# Minibinder substitutions against aphid dihydrofolate reductase

The target was dihydrofolate reductase from Aphididae.

Target sequence: MNPTDDMVYSVIAAVSKNGGIGYKGNLPWKIKKEMEYFNLMTTRVNLKGVQNAVIMGRCTWQSIPDKYRPLKGRINVVISKTLNSVPEGVLLYPKLEEALKSLYLNDRIENLWVIGGSGLYKEAVNDKNCKKLFITKIDQEYLCDTFFPDFDTKKFEETSEANVPKGIQEDNGIKYEFKVFKRL

Starting binder: MKELKDGDIKLIFNPDDPNDIKVVPPSKITLEQRRKILLQLKKYIIEKGLDSDIYENARKLLEKYRKKE

Nothing was measured in a laboratory: every structure and outcome here was computed.

## 1. Leu39Gln/Asp53Glu/Tyr55Leu

In the binder's first helix, Leu39 rested against target Tyr104. In its second, Asp53 formed a salt bridge with target Lys48, while Tyr55 touched target Leu47 and hydrogen-bonded to the target's Asp107 backbone.

When it came to this mutant, predicted binding got worse, and the starting design remained the running best. No reliable pose emerged, although leucine's lack of a hydroxyl could have cost the hydrogen bond.

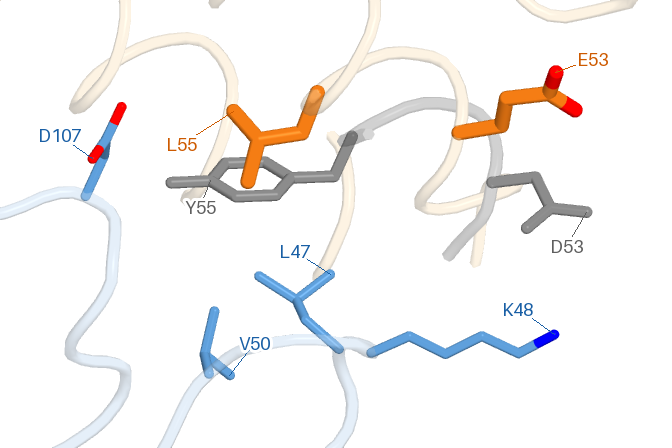
Tyr55Leu and Asp53Glu near target Leu47, Lys48 and Asp107, with old side chains gray, new ones orange and target residues blue. Dashes in these pictures mark polar contacts in a single prediction; the discussion ignores those that don't recur across predictions.

## 2. Arg35Lys/Ile46Val/Glu56His

Binder Arg35 lay against target Leu105 and Ile46 against target Glu110, while Glu56 grazed target Arg108.

In the presence of these substitutions, modelled binding appeared diminished. The binder could not be placed confidently, leaving the cause unclear; the shorter valine may have reached the target less well.

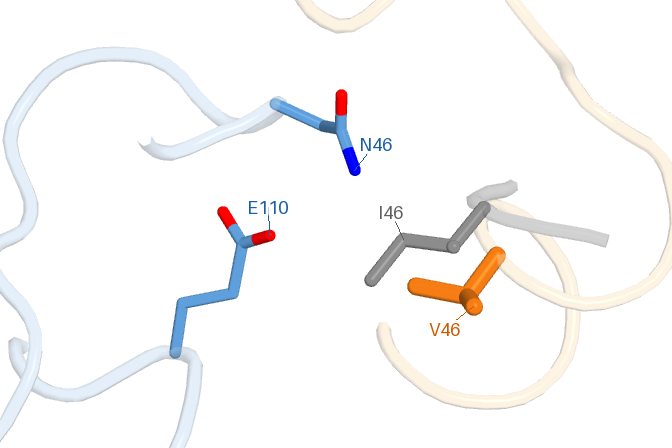
Ile46Val beside target Asn46 and Glu110.

## 3. Tyr55Thr/Glu56Gln

These second-helix neighbors faced one stretch of surface: Tyr55 contacted target Leu47 and Asp107, and Glu56 brushed target Arg108.

Judged against the running best, the pair conferred greatly diminished predicted binding, with no dependable pose. Threonine is probably too short to span tyrosine's contacts, and both replacements of Tyr55 had now accompanied losses.

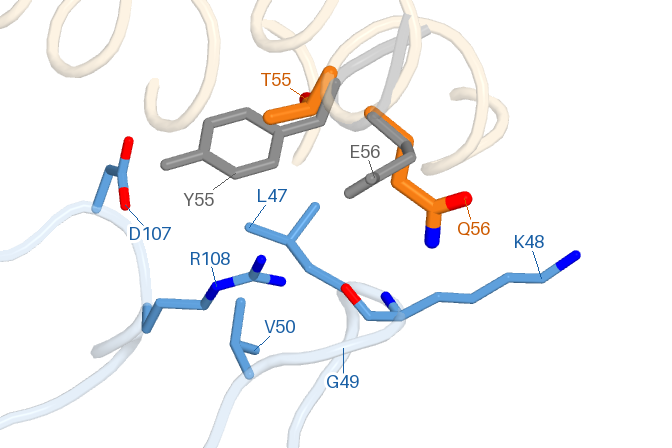
Tyr55Thr and Glu56Gln overlaid on the earlier pose, near target Leu47, Asp107 and Arg108.

## 4. Ile46Leu/Ser52Phe

Binder Ile46 touched target Glu110, and Ser52, in the second helix, sat against target Leu47.

Computationally, this mutant bound very unfavorably compared with the running best. Its placement was uncertain, but a phenyl ring may have crowded the target loop where serine had fitted.

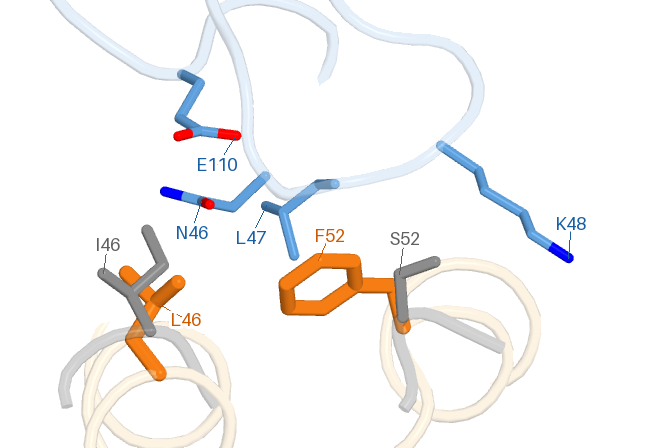
Ser52Phe and Ile46Leu near target Leu47, Lys48 and Glu110.

## 5. Arg34Glu/Ser52Ala

Arg34, in the binder's first helix, formed a salt bridge with target Asp107; Ser52 adjoined target Leu47.

Predicted binding went down, and no trustworthy pose resulted. Glutamate may have repelled the target's aspartate, or the serine hydroxyl may have been missed.

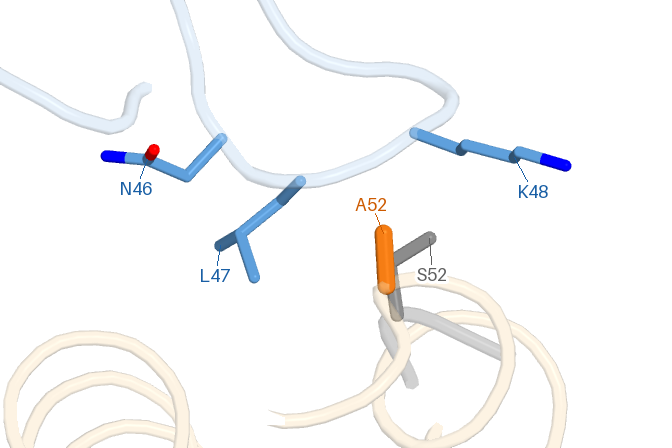
Ser52Ala beside target Asn46, Leu47 and Lys48.

## 6. Leu39Tyr/Ile45Val

Both positions lay in the binder's first helix, Leu39 against target Tyr104 and Ile45 just reaching target Leu47.

The pair probably improved binding, according to the prediction, and became the running best. Tyr39 lay against target Tyr104 and Leu105 and hydrogen-bonded to the target's Asp6 backbone, while Val45 stayed peripheral. Binder Ile46 reached target Leu47 and Glu56 paired with target Arg108, though Lys42 lost hold of target Glu110. A ring with a polar tip plausibly suited this mix of hydrophobic side chains and exposed backbone, but it was not tested alone.

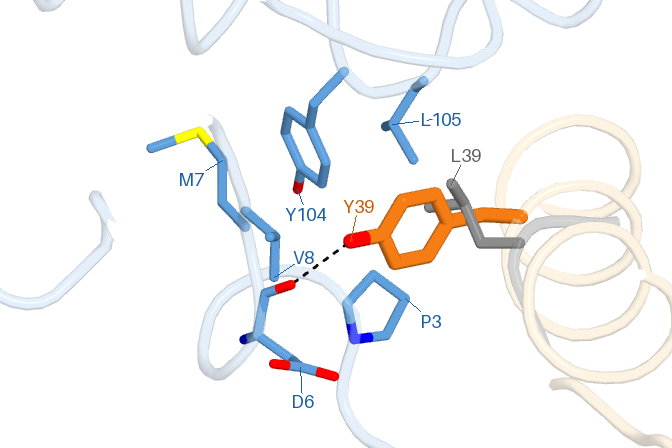
Leu39Tyr among target Asp6, Met7, Val8, Tyr104 and Leu105.

## 7. Glu32Asp/Ser52Asp/Glu56Phe

Binder Glu32 had no lasting contact, Ser52 touched target Leu47, and Glu56 formed a salt bridge with target Arg108.

With this trio, predicted binding got much worse, and no pose was convincing. Phenylalanine could not keep the salt bridge, and aspartate may have been unwelcome against the target's leucine.

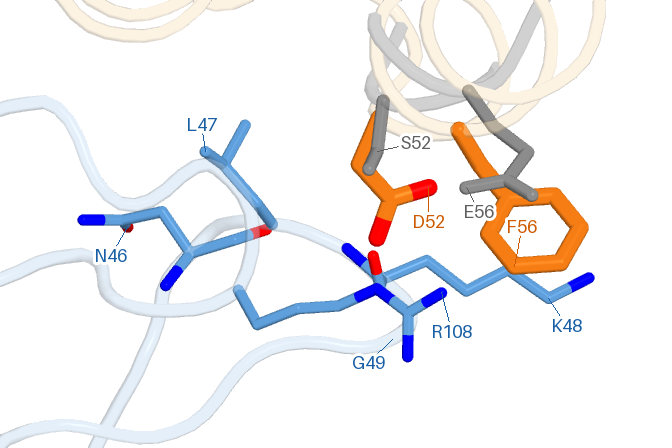
Ser52Asp and Glu56Phe near target Leu47, Lys48 and Arg108.

## 8. Gln40Tyr/Lys42Gln/Glu56Gln

Binder Gln40 skimmed target Met1, Lys42 touched target Leu47 and hydrogen-bonded to the target's Ile109 backbone, and Glu56 paired with target Arg108.

Modelled binding appeared unaffected, and the running best stood. In a shifted pose, Tyr40 only brushed target Asp5 and Asp6, Gln42 kept lysine's contacts and added target Glu110, and Gln56 hydrogen-bonded to the target's Lys48 backbone. Backbone bonding apparently made up for the lost charges. Tolerance of Glu56Gln here cast more suspicion on Tyr55Thr in mutant 3.

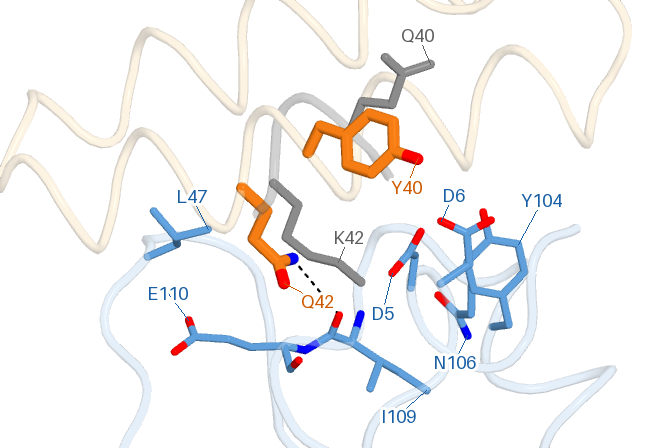
Lys42Gln and Gln40Tyr near target Asp6, Leu47, Ile109 and Glu110.

## 9. Asp6Lys/Pro25Val/Arg35Ala

Binder Asp6, in a strand, and Pro25, in a loop, had no persistent target contacts. Arg35 leaned on target Leu105.

Against the running best, these substitutions conferred improved predicted binding and were carried forward. Ala35 still touched target Leu105, Lys6 grazed target Asp6, and Val25 stayed clear. Binder Tyr39 exchanged target Leu105 for Met7, Lys42 regained target Glu110, and Leu38 left target Asp107. A methyl group may suit the target's leucine better than a long charged chain, though the credit could not be divided.

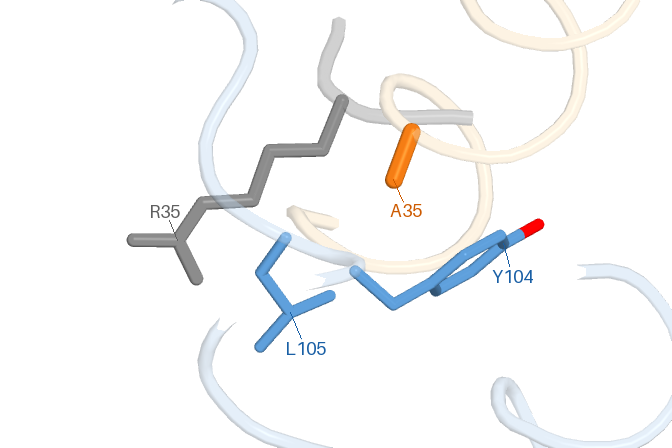
Arg35Ala beside target Tyr104 and Leu105.

## 10. Arg34Phe/Lys36Leu/Lys64Glu

Binder Arg34 paired with target Asp107, Lys36 lightly touched target Asp6, and Lys64, in the second helix, made no stable contact.

The computed mutant bound far less favorably than the running best. Without a credible pose, blame was hard to assign; a bulky nonpolar ring beside the target's aspartate was one candidate.

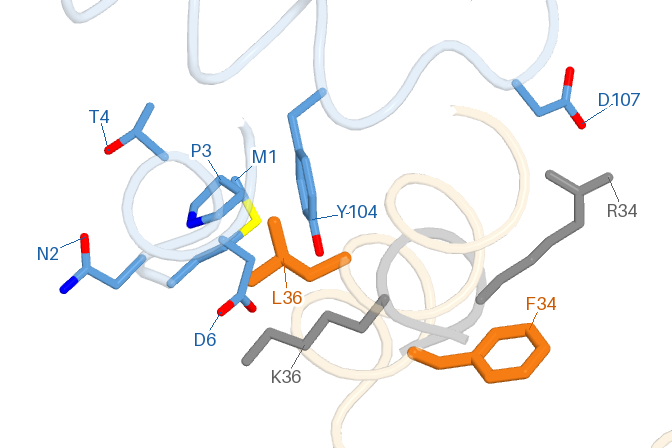
Lys36Leu and Arg34Phe overlaid on the earlier pose, near target Met1, Asp6 and Asp107.

## 11. Arg34Lys/Lys36Ser/Arg59Glu

Binder Arg34 and Arg59 both formed salt bridges with target Asp107, and Arg59 also lay against target Arg108, despite their like charges. Lys36 grazed target Asp6.

Predicted binding fell steeply. Lys34 kept its salt bridge and Ser36 hydrogen-bonded to target Asp6, but Glu59 put negative charge against target Asp107 and no longer touched Arg108. That repulsion seemed the likeliest cause.

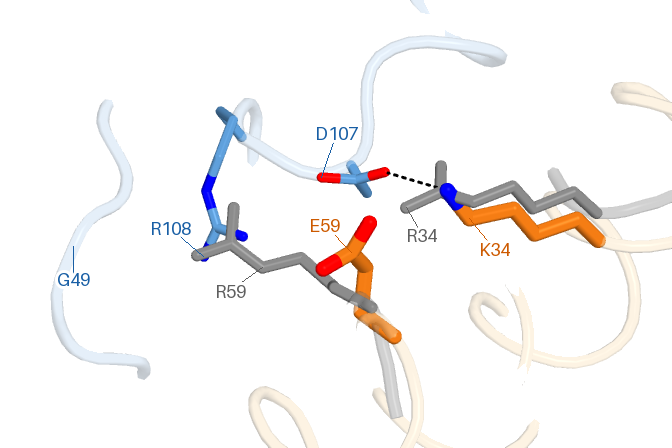
Arg59Glu and Arg34Lys near target Asp107 and Arg108.

## 12. Ser52Ile/Arg59Trp

By now, binder Ser52 touched target Leu47 and Lys48 and hydrogen-bonded to the latter's backbone. Arg59 lay across target Asp107 and Arg108.

The prediction was that this pair probably impaired binding severely. No pose was secure, but both substitutions put hydrophobic bulk where polar groups had met the target.

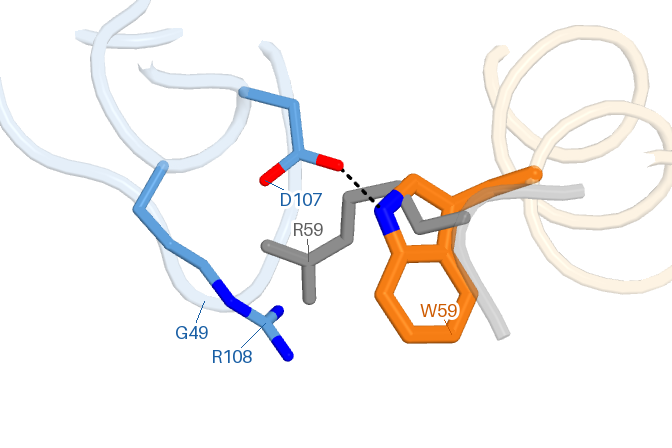
Arg59Trp near target Gly49, Asp107 and Arg108.

## 13. Arg34Ala/Ser52Val

Binder Arg34 paired with target Asp107, and Ser52 hydrogen-bonded to the target's Lys48 backbone.

For this mutant, predicted binding got worse. Ala34 made no lasting contact; Val52 still touched target Leu47 and Lys48 but lacked the hydrogen bond. Binder Ile46 also lost target Leu47, and Arg59 lost its salt bridge. Every replacement of Ser52 had accompanied a decline, suggesting a need for its small hydroxyl side chain.

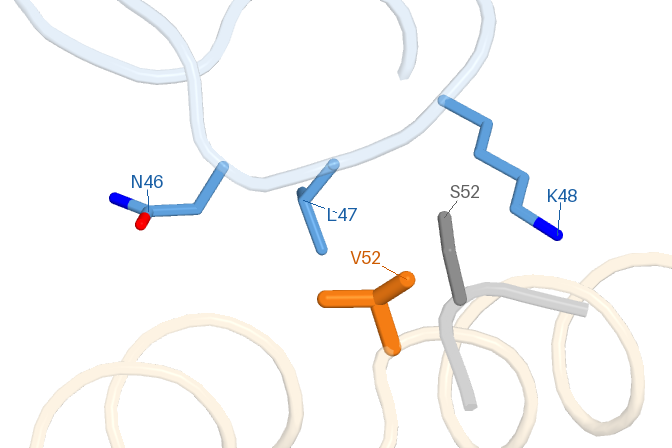
Ser52Val beside target Asn46, Leu47 and Lys48.

## 14. Arg34Gln/Lys36Leu

In the binder's first helix, Arg34 held its salt bridge to target Asp107, while Lys36 only skimmed target Asp6.

With both substitutions present, modelled binding appeared enhanced, and this mutant became the running best. Leu36 nestled against target Met1 and Met7, Gln34 just reached target Asp107, and binder Leu38 regained contact with that aspartate. Hydrophobic contact with the methionines plausibly outweighed the lost salt bridge. Lys36Leu had also been in mutant 10, so that decline more likely reflected its companions, Arg34Phe or Lys64Glu.

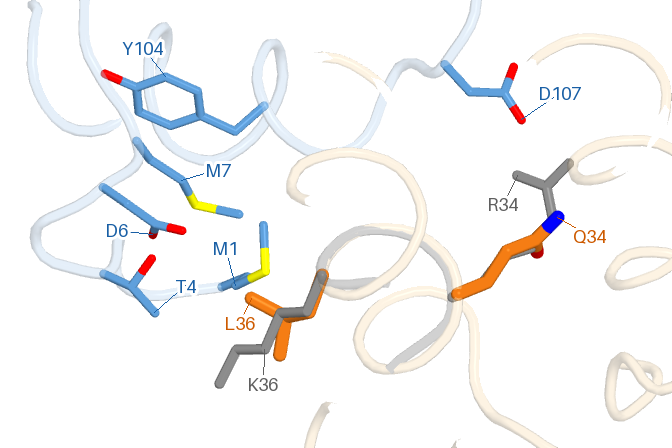
Lys36Leu and Arg34Gln near target Met1, Met7 and Asp107.

## 15. Glu32Leu/Leu38Ile/Lys42Ala

Binder Glu32 now touched target Met1, and Leu38 met target Asp107. Lys42 lay against target Leu47 and Glu110 and hydrogen-bonded to the backbone of target Ile109 and Glu110.

Relative to the running best, the trio conferred sharply diminished predicted binding, without a reliable pose. Unlike the glutamine tolerated earlier, Ala42 had no side chain able to donate a hydrogen bond, which may have contributed.

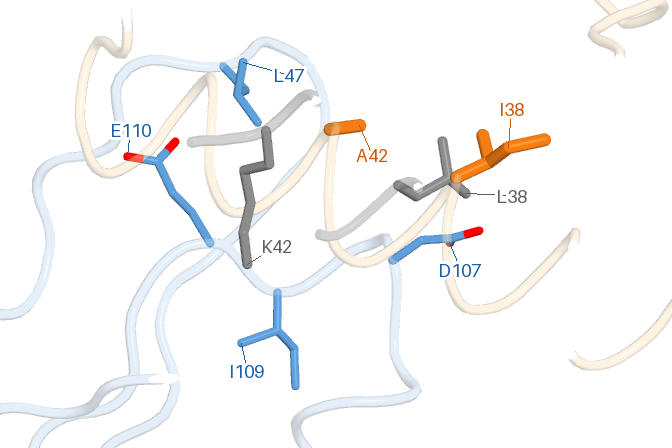
Lys42Ala and Leu38Ile overlaid on the earlier pose, near target Leu47, Asp107, Ile109 and Glu110.

## 16. Glu32Gln/Ser52Asn

Binder Glu32 rested on target Met1, and Ser52 fitted against target Leu47 and Lys48.

Computationally, the mutant bound much less favorably than the running best and could not be positioned with confidence. Polarity alone was perhaps insufficient at position 52, although Glu32Gln could not be cleared.

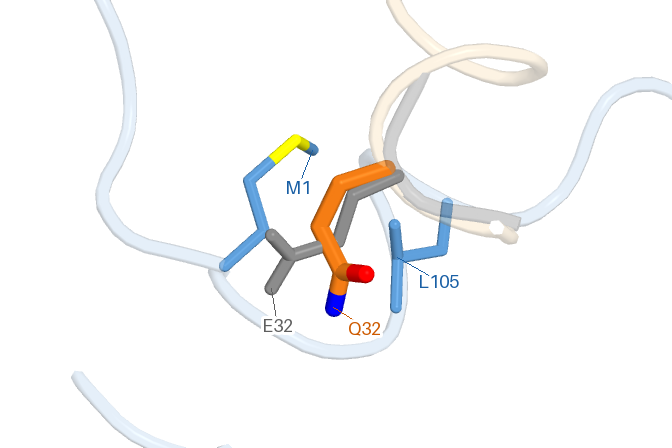
Glu32Gln overlaid on the earlier pose, near target Met1 and Leu105.

## 17. Tyr39Phe/Glu56Val

Binder Tyr39 now lay against target Met7 and hydrogen-bonded to the target's Val8 backbone. Glu56 paired with target Arg108.

Predicted binding dropped markedly. The pose shifted, with Phe39 against target Asp6 and Tyr104, Val56 against target Lys48, and both polar interactions gone. Binder Glu32 and Leu36 lost target Met1 and Met7, respectively. The hydroxyl and carboxylate may together have held the helices in register.

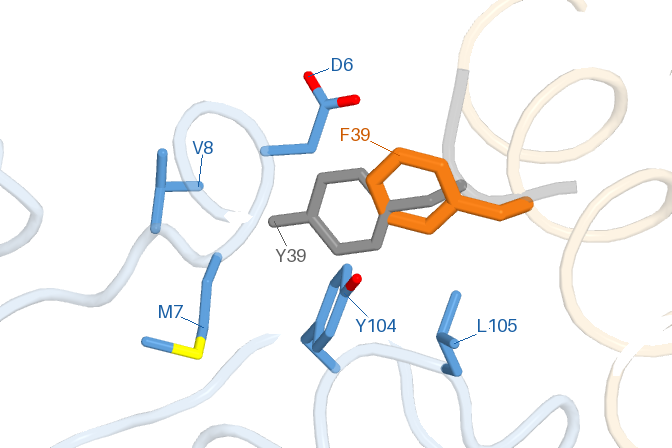
Tyr39Phe among target Asp6, Met7, Val8 and Tyr104.

## The best design and what the target wants

Mutant 14 was the overall best, combining Asp6Lys/Pro25Val/Arg34Gln/Arg35Ala/Lys36Leu/Leu39Tyr/Ile45Val. Its interface was confidently modelled, and its predicted binding far exceeded the starting design's.

Final binder: MKELKKGDIKLIFNPDDPNDIKVVVPSKITLEQQALILYQLKKYVIEKGLDSDIYENARKLLEKYRKKE

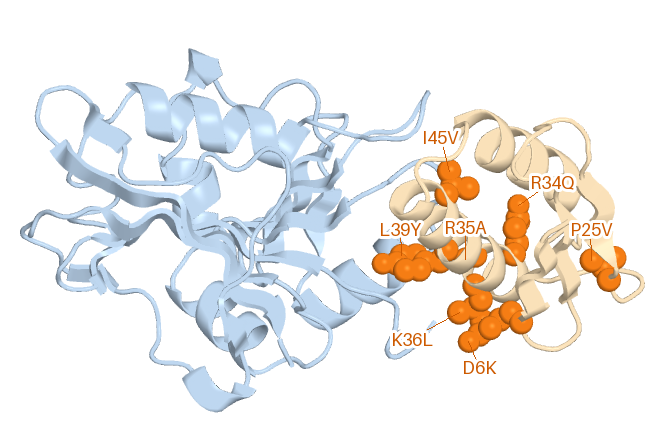
The whole final complex, with the target pale blue, the binder pale orange and side chains differing from the start as orange spheres.

Because substitutions always came in groups, preferences at single positions remained inferences. On the binder's first helix, the predictions favored nonpolar contacts: Leu31 and Ala35 against target Leu105, Leu36 against target Met1 and Met7, and Ile46 against target Leu47. They also favored side chains that could hydrogen-bond to target backbone, namely tyrosine at 39 and lysine or glutamine at 42. The salt bridge from binder position 34 proved dispensable in the models.

On the second helix, the predictions favored Ser52 against target Leu47 and Lys48, Tyr55 spanning target Leu47 and Asp107, and Arg59 beside target Asp107. Acidic residues at binder positions 53 and 56 complemented target Lys48 and Arg108, with glutamine tolerated once at 56. They disfavored replacing binder Ser52, shortening Tyr55, putting nonpolar residues at 42 or 56, and placing negative charge or aromatic bulk at 34 or 59, next to target Asp107.